# Fitting a minibinder to a DUF5675 protein

The target is a DUF5675 domain-containing protein from Prevotellaceae. The site in question is mostly a surface of β-strands, bordered by a loop and a helix.

Target sequence: MELILKRIAKKKDYTIGHLFLRENGGTEVRGCENSSSQESRTAESNLVPPASIEAAPRTPAPSDRYICDTLEPTWRDYAHGGRKIKGCSAIPEGRYAVVISYSPRFKQWLPILLGVPNFSGIRIHAGNTVKDTEGCILVGENREVGKVLDSRKWVNALKHKIVAAKDRGEPVWINVK

The starting design is a helical minibinder of 73 residues: MFDYDKIFEFINKKYVKLFKSKKSKDTKSFEKYLSSLEKKLAKELKKENSPKGRKKIIYILDAIKALKELLKQ

This is the structural model for those sequences.
């Protein structure tokens, strides 16, 4: 399972991204039959990913399915002399392993990224503004400036996909771009 | 004796430290440690009856598998 986080708006105090799931097959289809009404609604949205209000939407590679938006702290250009400022920096670009671990802070099992340089405890979790993250990736719908909404819904949806992949014995990766 | 939360934290911290140093001898030693720990945890999983305990072991085993892949880079 491959997730792609594409950072699309790098603002002074926050970063908006789009999260995609890389699909292997062209079969598609999907629970097309069992959820045809739901799939027709989803199929309609598959032509163009929903646009966040803070960035122009961009169709990924044909095999990539848009999931939701992300919110992170300020992007730093670590490759060109940028440096981490504690509590308010996005993680470096890179490909990270994703596993599930228990969070005492959130009292639940959440995705966590392994091997992030100079960061510890980087999770995907619920939150609405950059005040809710010191480097973790917040997920939701960017329907308001500097915010993601419905974050708990999208964390739960993403967690179910990750757990399902783990139950099949598939590794999960996130490519932060 | 197995504090699964401490085990997870230890192996992740050790990997991050090794990633900075990139010393070949330390990498091989850590990979051997991960393989030994994987074997111990697989044995503990057979004995673990609580759903929460089993879930912790399964997710640590998954993390070990992921770390071993990262070390091959």
């Amino acid at each position: 399972m491959e997730l792609i986080l594409k950072r699309i708006a790098k603002k002074k105090d926050y970063t908006i991204g789009h999260l995609f799931l890389r699909e292997n097959g062209g079969t598609e289809v999907r629970g097309c039959e069992n959820s045809s009404s739901q799939e027709s609604r989803t199929a309609e949205s598959n032509l163009v990913p929903p646009a966040s209000i803070e960035a122009a939407p961009r169709t990924p590679a044909p095999s990539d399915r848009y999931i939701c938006d992300t919110l992170e702290p300020t992007w730093r250009d670590y490759a060109h002399g940028g440096r981490k400022i504690k509590g308010c920096s996005a993680i470096p670009e890179g490909r990270y392993a994703v596993v599930i671990s228990y969070s005492p802070r959130f009292k639940q099992w959440l995705p966590i990224l392994l091997g992030v340089p100079n960061f510890s405890g980087i999770r995907i979790h619920a939150g609405n503004t950059v005040k809710d993250t010191e480097g973790c990736i917040l997920v939701g719908e960017n329907r308001e400036v500097g915010k993601v909404l419905d974050s708990r819904k999208w964390v739960n949806a993403l967690k179910h996909k990750i757990v399902a992949a783990k139950d099949r014995g598939e590794p999960v990766w996130i490519n932060v771009k | 004796m197995f504090d699964y939360d401490k085990i997870f934290e230890f192996i992740n911290k050790k990997y991050v430290k090794l990633f900075k140093s990139k010393k070949s001898k330390d990498t091989k030693s850590f990979e051997k440690y991960l393989s030994s720990l994987e074997k111990k945890l697989a044995k503990e999983l057979k004995k673990e009856n609580s759903p929460k305990g089993r879930k912790k072991i399964i997710y640590i085993l998954d993390a070990i598998k992921a770390l071993k892949e990262l070390l091959k880079q």

Binder helix 1 runs from the target's strand residues V99, I112 and L114 toward its loop at G115 to F119. Binder helix 3 passes the target's W109, I100, K166 and W173.

All structures and binding effects described here are computed predictions, not measurements. Each mutant is made from, and compared with, the best design so far, which we call the reference.

## The strand around target V99 and I100

The first mutant is F8->Y, in helix 1, and the predicted result is a loss of binding relative to the reference. Binder F8 rests against target V99, S101, I112 and L114. Tyrosine adds a hydrogen bond to the target's I100 backbone but gives up I112 and L114, and binder K65 loses its bond to the target's G169 backbone. The new bond apparently does not repay these losses.

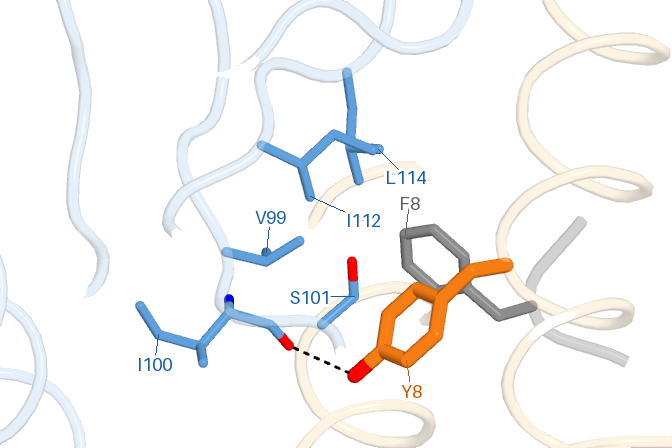
F8->Y, with the old side chain in gray, the new one in orange, and target V99, I100, S101, I112 and L114 in blue. The close-ups each come from a single predicted structure, whose polar contacts are dashed; a bond that most other predictions lack is treated as absent in the text.

With A63->M, in helix 3, the modelled interaction loses strength. Methionine keeps alanine's contact with target V99 and reaches L114, but binder F8 and N12 both lose that leucine, and binder K20 loses its hydrogen bond to target N118. The longer side chain may be crowding helix 1 aside.

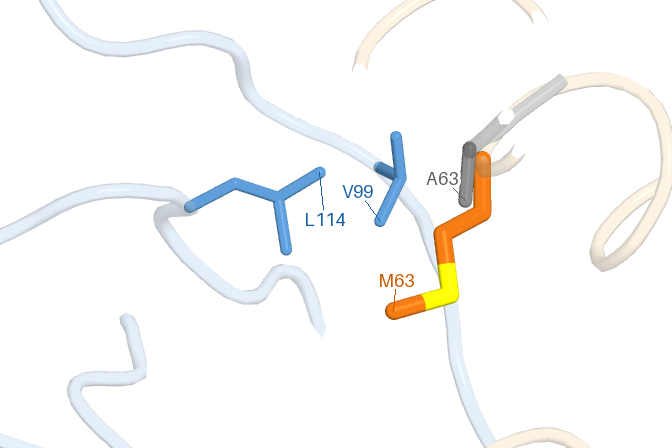
A63->M beside target V99 and L114.

According to the structural model, Y59->S in helix 3 increases binding. Tyrosine lies against target I100 and W109, whereas serine hydrogen-bonds to the I100 backbone. Binder K52 now meets target Y102 and binder D62 meets target V99, although binder K65 loses its backbone bond. A small polar residue probably lets the helix settle closer to the strand. This mutant becomes the reference.

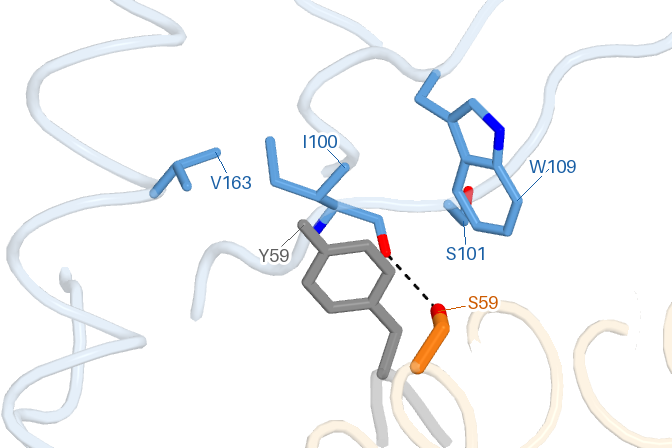
Y59->S with target I100, S101, W109 and V163.

The S59->V form is predicted to grip the target far less tightly. Valine touches target I100, S101 and W109, but has no hydroxyl to offer the backbone. Binder N12 and K52 also lose target L114 and Y102, respectively. Together with the tyrosine result, this suggests that a close polar fit matters more here than hydrophobic contact.

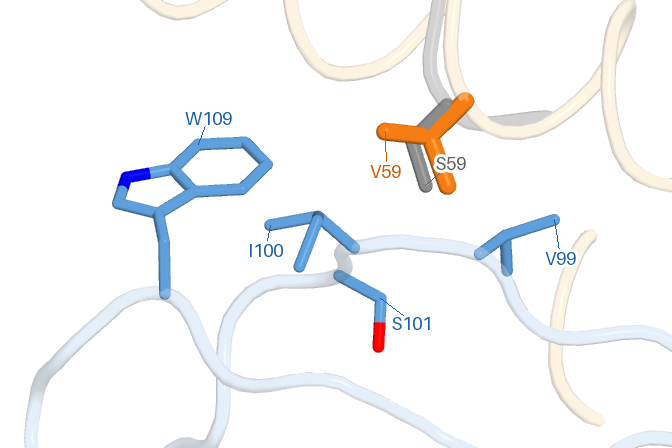
S59->V with target V99, I100, S101 and W109.

Back in helix 1, F8->R gives a large computed loss of binding. The model cannot place this mutant reliably, so its contacts are unknown. A likely cause is that a charged group replaces a ring suited to the nonpolar surface of target V99, I112 and L114.

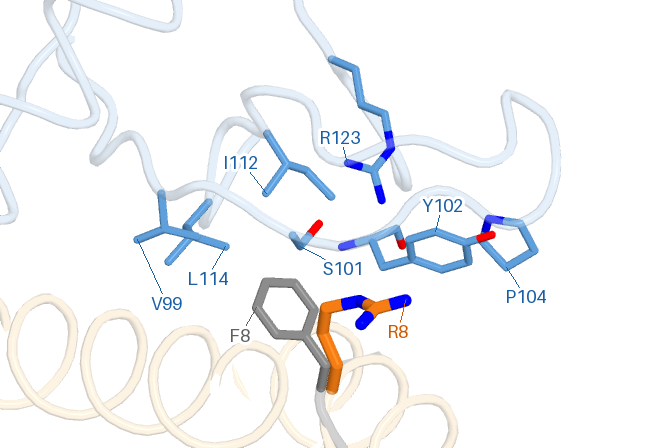
F8->R laid onto the reference pose, near target V99, S101, I112, L114 and R123.

## Along helix 3, from target W109 to W173

The interaction made by the K55->V mutant is predicted to weaken. Both side chains touch target W109, but with valine, binder K52 loses target Y102. Lysine can lay its long chain and positive charge against a tryptophan ring, an arrangement valine probably cannot match.

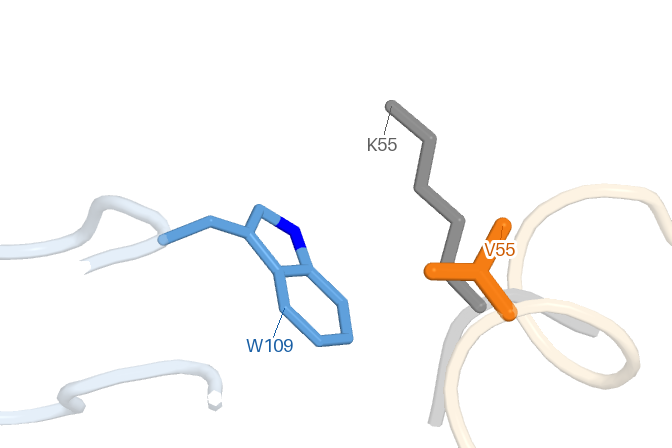
K55->V next to target W109.

In the model, K55->E decreases binding sharply. Glutamate still contacts target W109, so the contacts alone do not explain the drop. Charge may: the electron-rich face of tryptophan favors a cation over an anion.

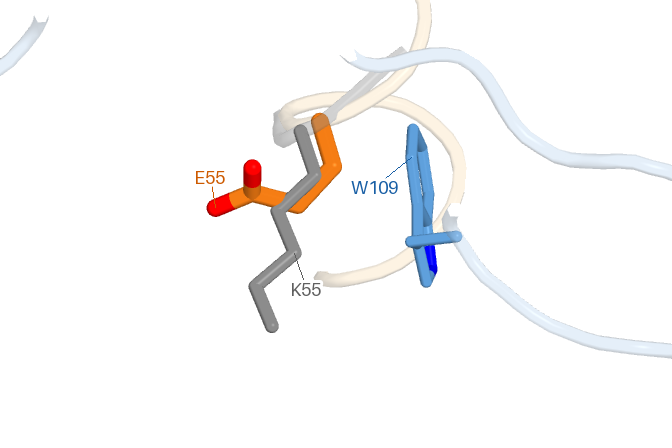
K55->E next to target W109.

The D62->P form is expected to hold the target much more loosely, and it has no dependable bound structure. In the reference, binder D62 touches target V99 and forms a salt bridge with target K166. Proline removes the charge and also tends to break helices, so either effect could be responsible.

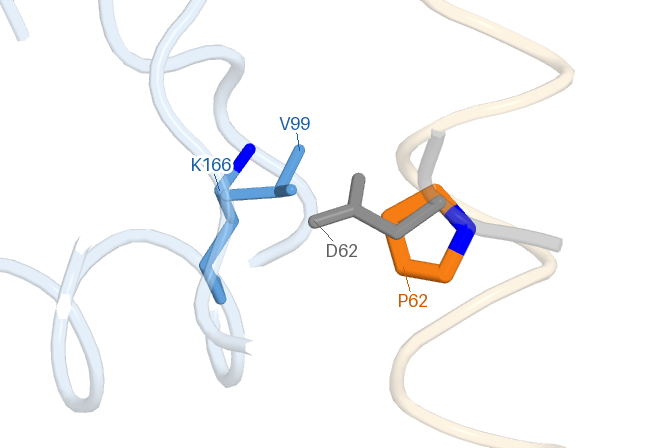
D62->P laid onto the reference pose, with target V99 and K166.

For L70->Y, near the end of helix 3, the prediction is a loss relative to the reference. Tyrosine sits against target W173 as leucine does, and binder K65 even regains its bond to the target's G169 backbone. The contacts offer no clear cause, though the larger, more polar ring may fit less comfortably.

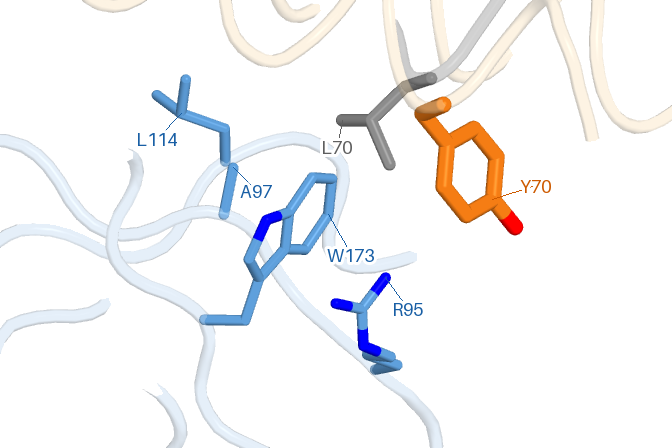
L70->Y among target R95, A97, L114 and W173.

With K55->I, the computed interaction loses strength. As with valine, contact with target W109 survives while binder K52 parts from target Y102. Hydrophobic contact alone seems a poor substitute for lysine's reach and charge.

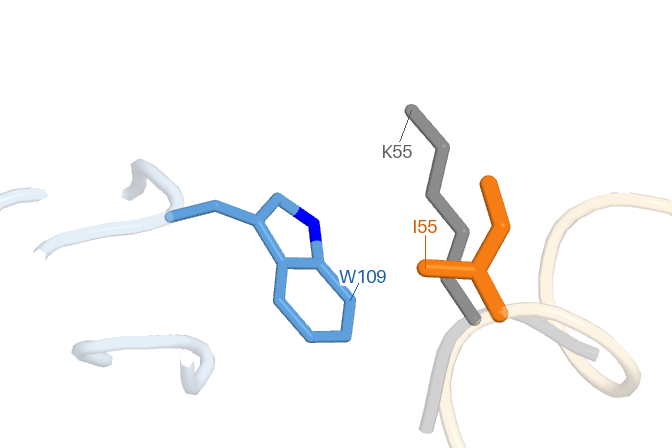
K55->I next to target W109.

## Target L114 and the adjoining loop

The model indicates that V16->N, in helix 1, increases binding. Valine rests on target G115, while asparagine only grazes G115, V116 and F119. Contacts shift elsewhere too: target L114 gains binder L70 and loses binder F8 and N12, and N12 gives up a hydrogen bond to the target's G115 backbone.

A polar residue may suit the edge of this loop, or the shift may seat helix 3 better; the contacts do not settle it. The reference now carries both Y59->S and V16->N.

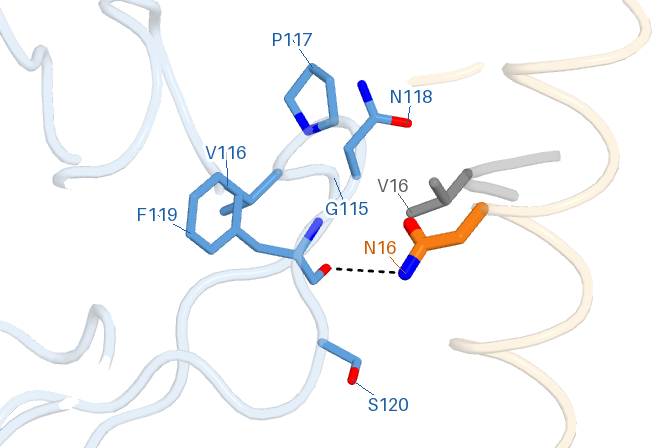
V16->N beside the target loop from G115 to S120.

The L67->W form, altered in helix 3, is predicted to grip less tightly. Binder L67 has no stable target contact in this reference, and tryptophan reaches target L114. Binder F8 also regains that leucine, while target V99 trades binder D62 for A63. The bulky ring may nudge the helices out of a better arrangement, despite the added contact.

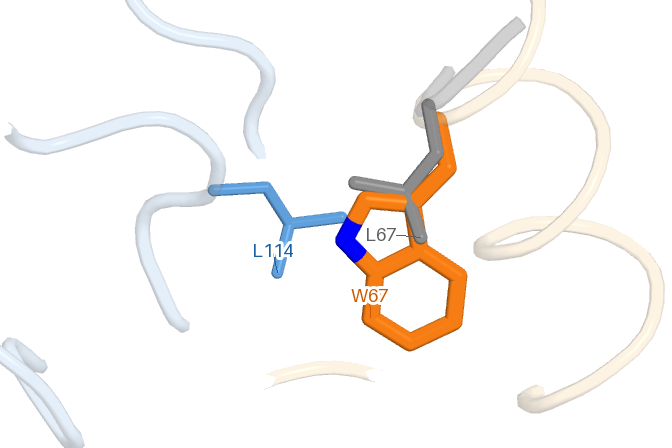
L67->W beside target L114.

## Across the site, between target W109 and the loop

For K55->R, predicted binding is on a par with the reference. Arginine lies against target W109 just as lysine does. Set beside valine, isoleucine and glutamate, this supports a preference for a long, positively charged side chain. The reference keeps its lysine.

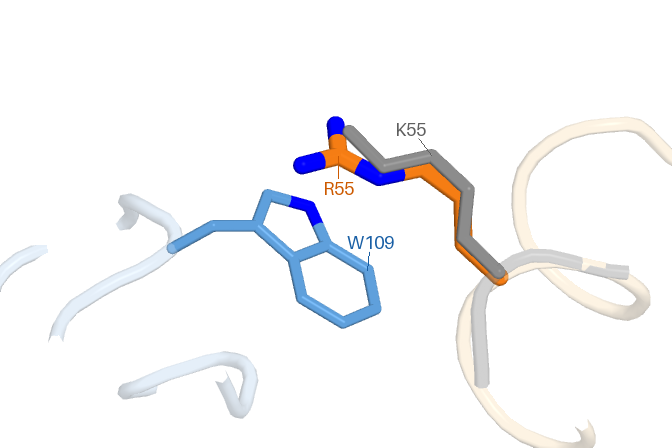
K55->R next to target W109.

The modelled interaction of the A63->R mutant weakens greatly, and no trustworthy placement emerges. Binder A63 only brushes target V99 and L114 in the reference, but light contact need not mean spare room. Since methionine also does worse, the position probably needs to stay small, and arginine would add the cost of burying a charge.

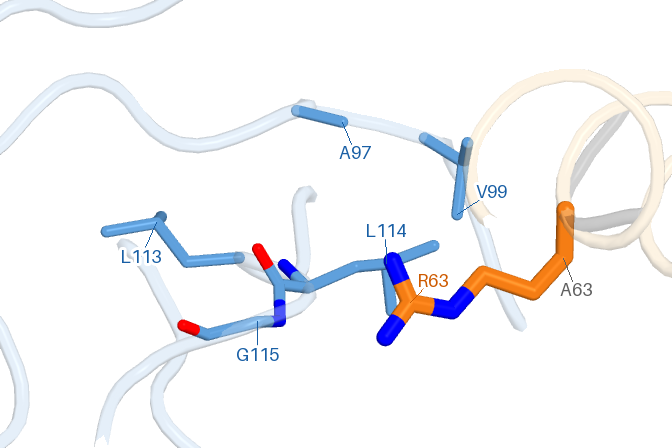
A63->R laid onto the reference pose, with target A97, V99, L113, L114 and G115.

According to the model, K20->T in helix 1 leaves binding essentially unaffected. Binder K20 now only skims target N118, and threonine does the same. Neither appears to contribute much, and the mutation is not carried forward.

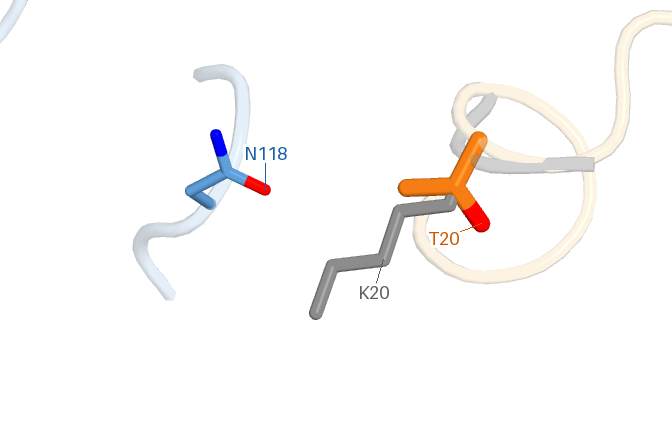
K20->T near target N118.

The K52->F form, changed in helix 3, is expected to grip about as tightly as the reference. Phenylalanine turns lysine's glancing contacts with target Y102 and W109 into firmer packing. Why that brings no benefit is unclear from the contacts, and lysine stays.

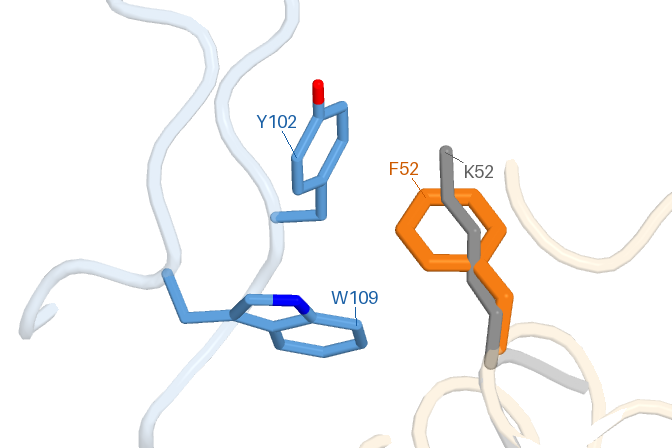
K52->F with target Y102 and W109.

For Y15->F, in helix 1, the computed result is roughly level with the reference. Both rings lie against target G115, where the lack of a side chain leaves the backbone accessible. The hydroxyl seems dispensable, but the reference is unchanged.

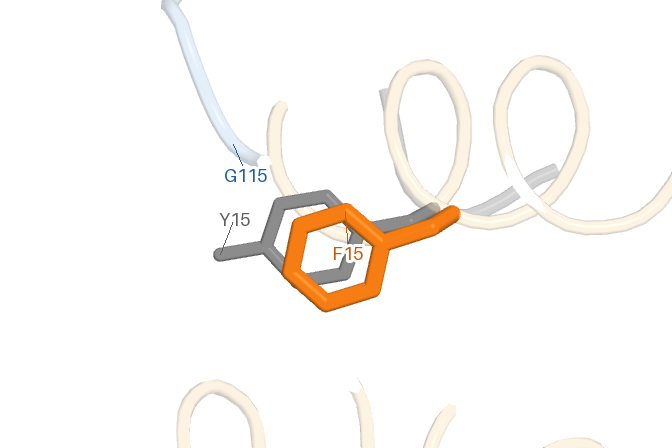
Y15->F against target G115.

## What this target wants from a binder

The best design overall carries V16->N and Y59->S. It is predicted to bind far better than the starting design, and its interface is modelled with confidence.

Final sequence: MFDYDKIFEFINKKYNKLFKSKKSKDTKSFEKYLSSLEKKLAKELKKENSPKGRKKIISILDAIKALKELLKQ

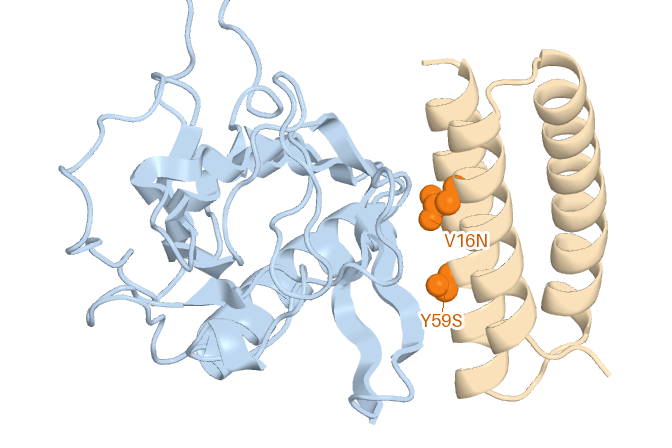
The final complex, with the target in pale blue, the binder in pale orange, and the side chains introduced by V16->N and Y59->S as orange spheres.

Binder helix 3 carries most of the interface. The predictions favor a small hydrogen-bonding residue, serine, at position 59 against the target's I100 backbone, and lysine or arginine at 55, which joins binder K56 on target W109. They also favor keeping aspartate at 62 opposite target K166, alanine at 63, and leucine at 70 against target L114 and W173. Binder E69 shares that tryptophan, though like K56 it is untested.

On binder helix 1, the predictions favor phenylalanine at 8 over target V99 and I112, and asparagine rather than valine at 16 beside the loop. Either tyrosine or phenylalanine serves at 15. Binder positions 20 and 52 each tolerate the one substitution tried.

The predictions argue against arginine at binder positions 8 and 63, an acidic or β-branched hydrophobic residue at 55, valine at 59, proline at 62, and added bulk at 63, 67 or 70. On this surface, a side chain that touches more of the target does not reliably improve predicted binding.